Notes on a helical minibinder for acyl-coenzyme A thioesterase 13

A tyrosine stands out from one helix of the target, acyl-coenzyme A thioesterase 13 from Rhamnaceae. Nearby are a phenylalanine, a pair of aspartates and a largely nonpolar stretch of strand, and a 65-residue binder lays two helices across them. Every structure and binding outcome here comes from computation, with nothing measured.

Target sequence: MEGQLAREANKRIENVSKGVDGTKLEALAVEGLRVVHAQKGLLRCRFLISNAVSDQRGNWYVGAITTLMDDLAAFATYSSTGLVNATVSLNISYYSTAKIQEEVDIEAKVVAEMGKLTSVVVEVKRTDNGKLIALGRQWMTSIKNQSGQ

Starting binder: DDEDDEDEEEEEEILEEIIELLIEFMELRAEARRAARNGEDTEEVEEAMEEIHEELPELMERLEQ

Computed backbone of the complex, before any changes:
């Protein structure tokens, strides 16, 4: 009974997102994302800024930039460590903005590994002129799995 | 078997597979954050993430060749 109620609540949240809600926003938020290079500890993407991640004036939401940078850093870390990870700290400096239908290049690069901690730098630049939009520095930690690793 | 054409097609296919894994990874991370906020178990989501890692190294090696 209680598990059924929790599933119904989660389903309502998901349904609102898929038609009139925020859960489908996550799928739409990555529309226009492409991988242009990948190797262990390095991920380069190109992203076409869509309506789903832009405000009413057409500016790319800061929260959307932050979420994307965090996720790409986690993927780059995962490609290097092979371990599920979580963000321990996230420091982002924002230098400029970008608008709907503009493209950006995003590079997430592991720059150090220390025990279960991994340091990642993420750089967001405009594709057309290389202007810096945001620079992030993150520490990621591996999450213990069932094997105790 | 024209290697130049096949190399470009293979790289595009590999990159498409990697973006699919990346999207799945991002969805799983969002689900894990939601489950953790609700005090729910994240083990199933974390296991799905581990399956992504089993596929990713081979794709990256193929991309480098």
């Amino acid at each position: 009974m209680e598990g059924q109620l929790a599933r119904e609540a989660n389903k309502r949240i998901e349904n609102v997102s898929k038609g009139v809600d925020g859960t489908k926003l996550e799928a739409l938020a990555v529309e226009g994302l492409r991988v242009v290079h990948a190797q262990k500890g390095l991920l380069r993407c190109r992203f076409l800024i869509s309506n789903a991640v832009s405000d009413q004036r057409g500016n790319w939401y800061v929260g959307a930039i932050t979420t994307l940078m965090d996720d790409l850093a986690a993927f780059a870390t995962y490609s290097s460590t092979g371990l599920v990870n979580a963000t321990v700290s996230l420091n982002i400096s924002y230098y400029s903005t970008a608008k709907i239908q503009e493209e950006v290049d995003i590079e997430a690069k592991v720059v150090a590994e220390m025990g279960k901690l991994t340091s990642v730098v993420v750089e967001v630049k405009r594709t057309d002129n290389g202007k810096l939009i945001a620079l992030g520095r993150q520490w990621m930690t591996s999450i213990k799995n069932q094997s105790g690793q | 078997d024209d290697e130049d054409d096949e190399d470009e097609e293979e790289e595009e296919e590999i990159l498409e597979e990697i973006i699919e894994l990346l999207i799945e990874f991002m969805e799983l991370r969002a689900e894990a954050r939601r489950a953790a906020r609700n005090g729910e178990d994240t083990e199933e989501v974390e296991e799905a993430m581990e399956e992504i890692h089993e596929e990713l190294p081979e794709l990256m090696e193929r991309l480098e060749q």

Below, bare positions are the binder's, and residues written like Y78 are the target's unless labelled otherwise. Each mutant is built on and compared with the template, meaning the best design so far.

The first mutant changes N to L at position 38, E to F at 46 and I to Y at 52. Position 38, on the first helix, has no steady contact. On the second helix, the glutamate grazes V84 and I143 and the isoleucine rests on Y78. Predicted effect on the binder's hold: looser. The phenylalanine packs on V84 and I143, and the new tyrosine's backbone hydrogen-bonds to Y78. However, position 49 loses its own bond to Y78 and position 15 leaves V35, which may outweigh the gains. The template stays.

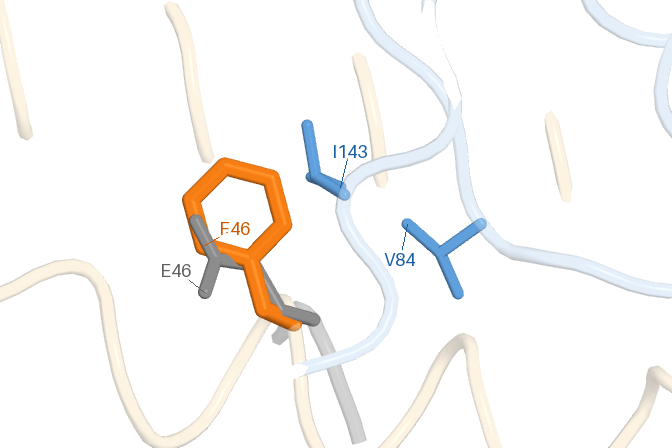
E to F at position 46 near V84 and I143, with the old binder laid onto the new pose, the old side chain gray, the new one orange and target residues blue. Dashes in these pictures mark polar contacts in a single prediction; a bond that most other predictions lack is treated as absent in the text.

Next comes A to G at position 30, where the first helix only brushes E26. This change greatly weakens predicted affinity and is dropped. The glycine still brushes E26, while position 15 loses V35. The contacts hardly explain so large an effect; glycine's poor helix propensity may be responsible.

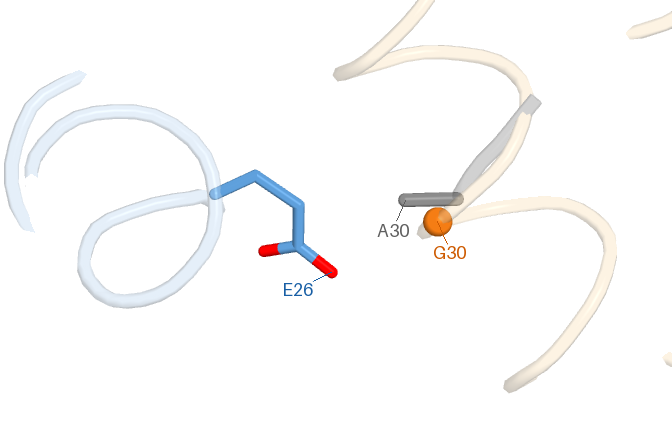
A to G at position 30, beside E26.

A triple mutant changes L to M at position 21, M to L at 26 and E to K at 47. The leucine skims F75, the methionine packs on V30 and D71, and the glutamate has no steady partner. The bottom line is that modelled binding is unaffected, so the template stands. The pose shifts and position 26 keeps only D71. Binder R29 and R33 lose their salt bridges to D71, but the former bonds to the N85 backbone and position 49 packs on Y78, perhaps an even trade.

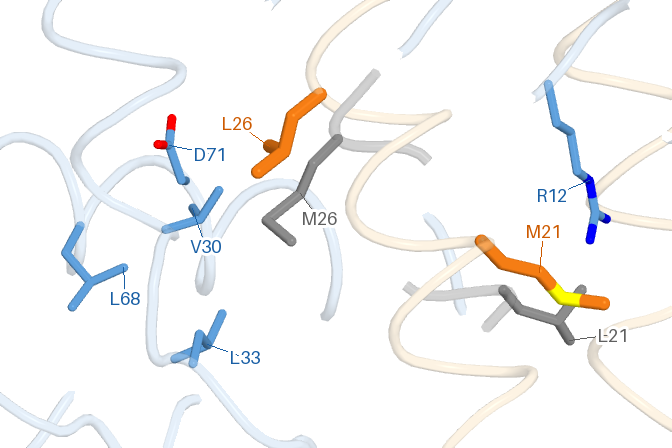
M to L at position 26 and L to M at 21, with V30, L33 and D71.

Also tried are I to T at position 18, L to F at 21 and R to Y at 33. The isoleucine sits among V35, A38 and F75, the leucine skims F75, and the arginine pairs with D71. This binder is expected to bind far less avidly and is set aside. It has no reliable pose from which to read contacts. A polar threonine in a nonpolar patch is one plausible cause, though the other changes cannot be cleared.

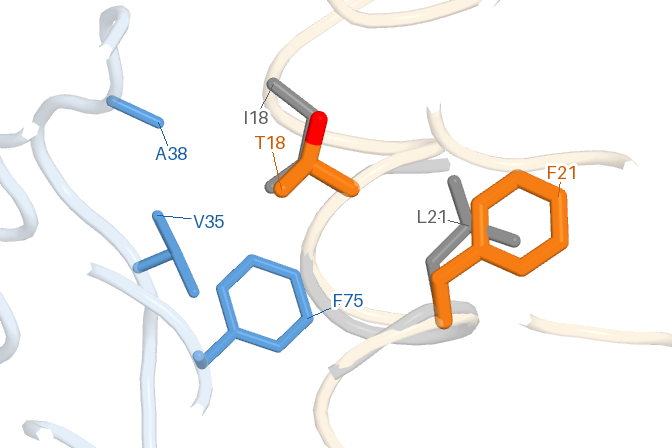
I to T at position 18 and L to F at 21, with V35, A38 and F75.

Another mutant changes I to V at position 23, R to D at 29 and E to R at 46. The isoleucine packs on V30, the arginine bridges D70 and D71 while lying on A74, and the glutamate grazes V84 and I143. Against the template, it likely loses on binding by a wide margin and is discarded. The prediction cannot place it with confidence. An aspartate facing two target aspartates should be repelled, making position 29 the leading suspect.

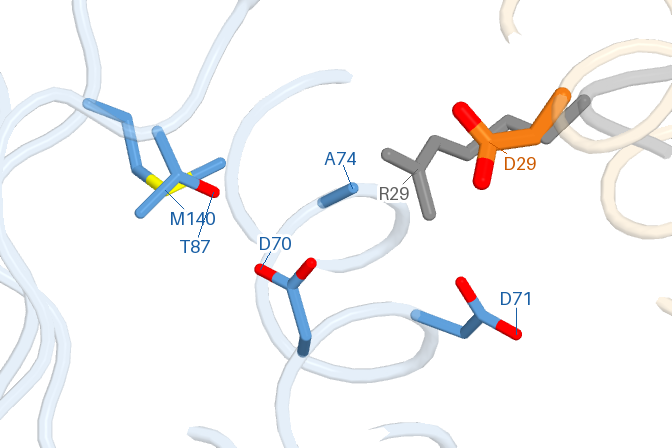
R to D at position 29, with D70, D71 and A74.

L to Y at position 63 replaces a leucine that rests on A38, near the end of the second helix. The prediction shows a large loss in affinity, and the leucine stays. No dependable pose emerges. This change is made alone, so the tyrosine appears to be the cause, perhaps too bulky or polar for this spot against the strand.

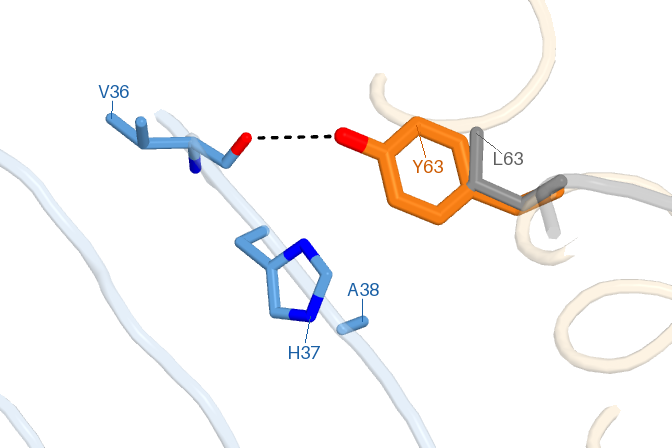
L to Y at position 63, with V36, H37 and A38.

I to T at position 19 alters a first-helix residue lying on L33, R34 and V35. The computed hold on the target is tighter, and this becomes the template. The threonine still packs on R34 and V35 and adds a hydrogen bond to the V35 backbone. Position 22 gains L33 and V35, and position 26 gains L33. A small hydroxyl-bearing residue probably satisfies an exposed backbone group on the strand while letting the helix settle closer.

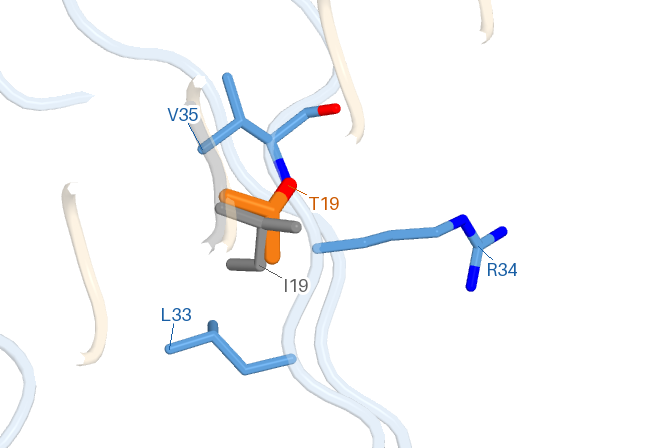
I to T at position 19, with L33, R34 and V35.

The next changes are E to Q at position 31, E to F at 46 and M to F at 49. Position 31 has no steady contact and 46 just reaches K144, while the methionine packs on V84 and bonds to Y78 through its backbone. The set improves predicted affinity, and all three changes are carried forward. The ring at 46 packs on K144 and N145, and the ring at 49 keeps the methionine's contacts. Broader coverage of the target's terminal loop may help. Yet phenylalanine at 46 also appears in the first mutant, so its value may depend on the accompanying changes.

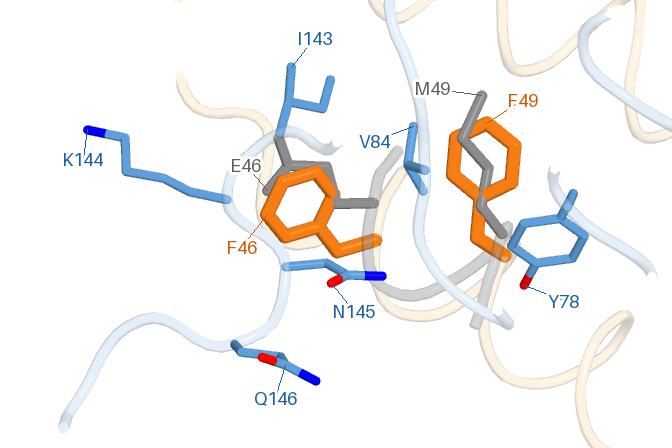
E to F at position 46 and M to F at 49, with Y78, V84, K144 and N145.

E to G at position 27 removes a first-helix glutamate that grazes E26. Computed binding comes out about the same, and the template is kept. The glycine makes no steady contact. Binder R33 loses its bridges to D70 and D71, while binder T42, in the connecting loop, bonds to N145. Glycine seems tolerated here, unlike at position 30.

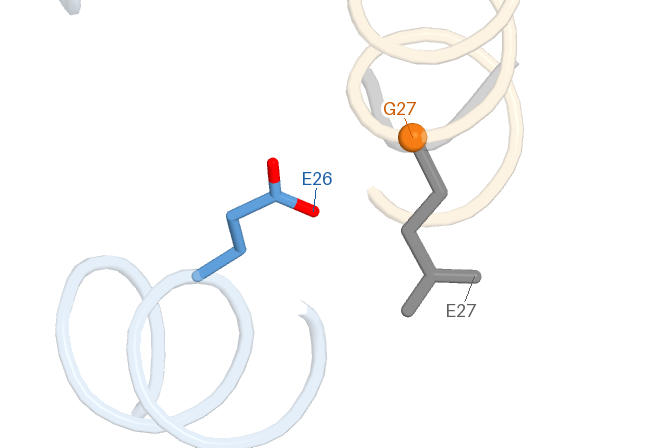
E to G at position 27, beside E26.

A further mutant changes I to L at position 18, E to Y at 27 and F to K at 46. The old residues respectively pack on V35, A38 and F75, graze E26, and cover K144 and N145. In the model it binds less avidly, so it is dropped. In a shifted pose, the tyrosine packs on E26 and A27, but the leucine keeps only V35 and the lysine finds no steady partner. Position 49 also lets go of Y78 and V84. The lost packing on both helices probably exceeds what the tyrosine adds.

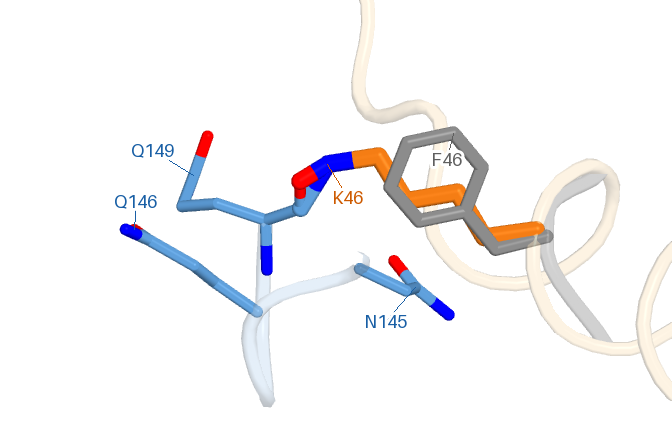
F to K at position 46 near N145 and Q146, with the old binder laid onto the new pose.

Next are L to N at position 15, L to K at 22 and L to R at 63. The first leucine lies on V35 and V36, the second nests among L33, V35, L43, L72 and F75, and the third rests on A38. This mutant is predicted to lose heavily to the template and is not kept. Its placement is too uncertain to interpret. All three changes put polar groups on nonpolar surfaces, and burying a lysine at 22 looks especially costly.

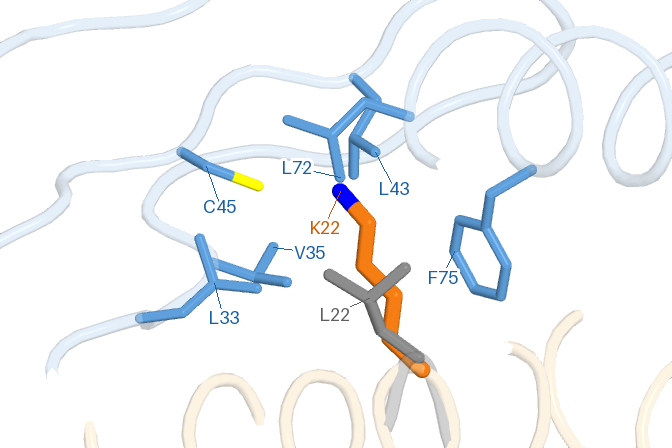
L to K at position 22, with the mutant laid onto the earlier pose beside L33, V35, L43, L72 and F75.

E to V at position 51 changes a second-helix residue with no steady target contact. Predicted affinity is on a par with the template, which is retained. The valine has no partner either, which probably explains the tie. Elsewhere, binder T42 bonds to N145 and the Q146 backbone, position 53 bonds to Y78, and binder R33 loses D70.

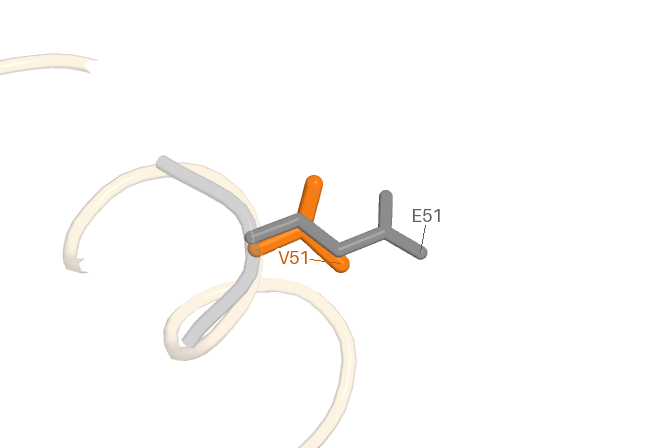
E to V at position 51, with no target residue near enough to draw.

Another set is E to D at position 20, M to I at 26 and H to K at 53. The glutamate has no steady contact, the methionine packs on V30, L33 and D71, and the histidine lies on Y78 and G82. The predicted hold is tighter, and this mutant becomes the template. The isoleucine keeps V30 and D71, and the lysine keeps Y78 and G82. Binder T42 bonds to N145, while binder R33 loses both salt bridges, suggesting that they are dispensable. The contacts do not clearly explain the gain or single out one change.

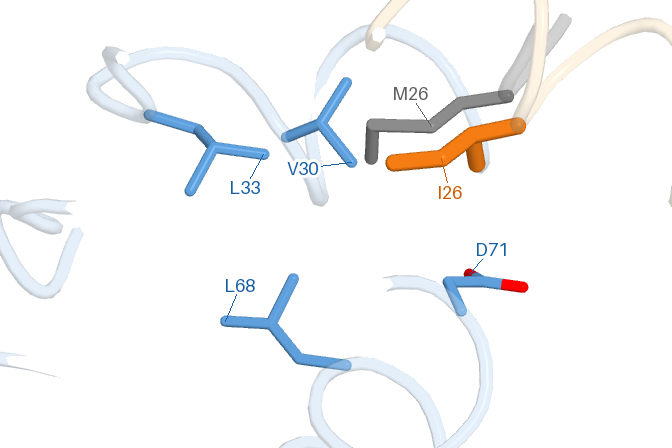
M to I at position 26, with V30, L33 and D71.

The following mutant changes E to R at position 11, I to V at 52 and L to V at 56. The glutamate has no steady partner, the isoleucine packs on Y78, and the leucine packs on F75 and S79. These changes weaken computed affinity and are left behind. The arginine bonds to the V36 backbone and both valines keep the old partners, though position 60 loses K40. The shorter valines may fill the space less well, and they favor helices less than leucine does.

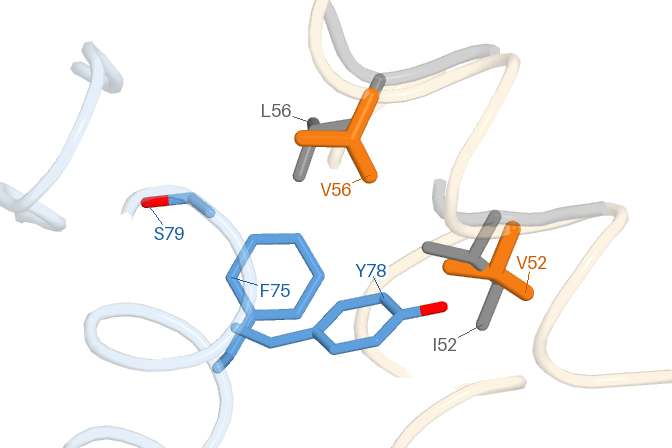
L to V at position 56 and I to V at 52, with F75, Y78 and S79.

I to F at position 23 is then combined with F to M at 49 and K to F at 53. The isoleucine lies on V30 and L33, the phenylalanine engages Y78 and V84, and the lysine covers Y78 and G82. The result is poorer predicted binding, and the template stays. The ring at 23 keeps both partners, but 49 retains only V84 and 53 only Y78. Binder T42 loses N145 and position 46 loses K144, so a weaker grip along the second helix and loop seems the likeliest cause.

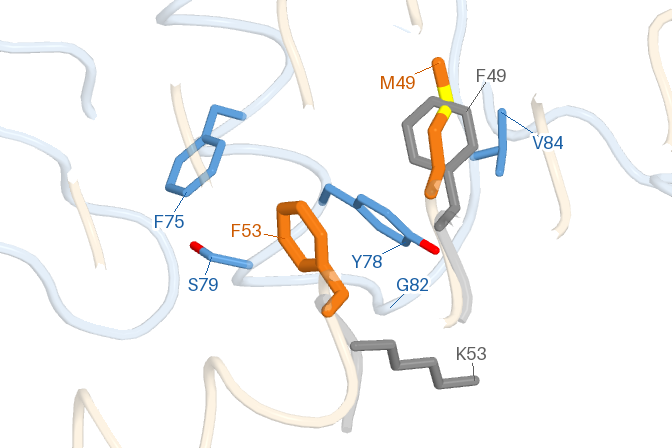
K to F at position 53 and F to M at 49, with Y78, G82 and V84.

I to F at position 23 is also tried with E to V at 51 and E to S at 58. The isoleucine packs on V30 and L33, and neither glutamate has a steady contact. This binder is expected to bind much as before, leaving the template in place. The ring again keeps V30 and L33, and the valine and serine stay clear of the target. Position 27 bonds to T23 and binder T42 to the Q146 backbone, while position 22 loses L43. The tie suggests that the previous mutant's loss comes mainly from positions 49 and 53.

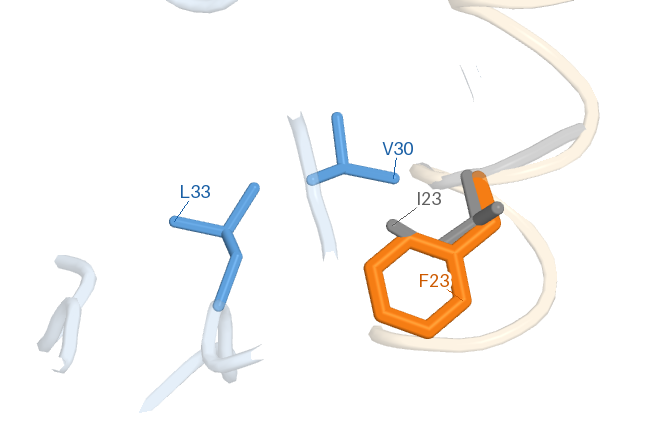
I to F at position 23, with V30 and L33.

The best design overall carries I to T at position 19, E to D at 20, M to I at 26, E to Q at 31, E to F at 46, M to F at 49 and H to K at 53. It is predicted to bind far better than the starting binder, with a confidently modelled interface.

Final binder: DDEDDEDEEEEEEILEEITDLLIEFIELRAQARRAARNGEDTEEVFEAFEEIKEELPELMERLEQ

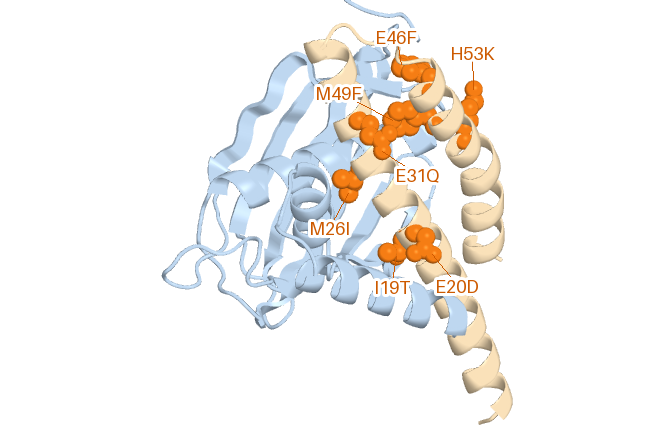
The whole final complex, with the target pale blue, the binder pale orange and side chains that differ from the start as orange spheres.

On the first helix, the predictions favor nonpolar side chains at positions 15, 18, 22, 23, 25 and 26, covering the surface around V30, L33, V35 and F75. They favor threonine at 19, bonding to the V35 backbone, and arginine at 29, facing D70 and D71. On the second helix, they favor phenylalanines at 46 and 49 over V84 and the terminal loop, isoleucine at 52 and lysine at 53 against Y78, leucine at 56 on F75, and methionine at 60 and leucine at 63 on A38. Positions 27, 51 and 58 appear tolerant.

The clearest things to avoid are glycine at 30 and tyrosine at 63, each tested alone. With less certainty, because the changes come in groups, the predictions also disfavor polar residues at 15, 18 or 22, an acid at 29, valines at 52 and 56, and changes that give up contact with Y78 at position 49.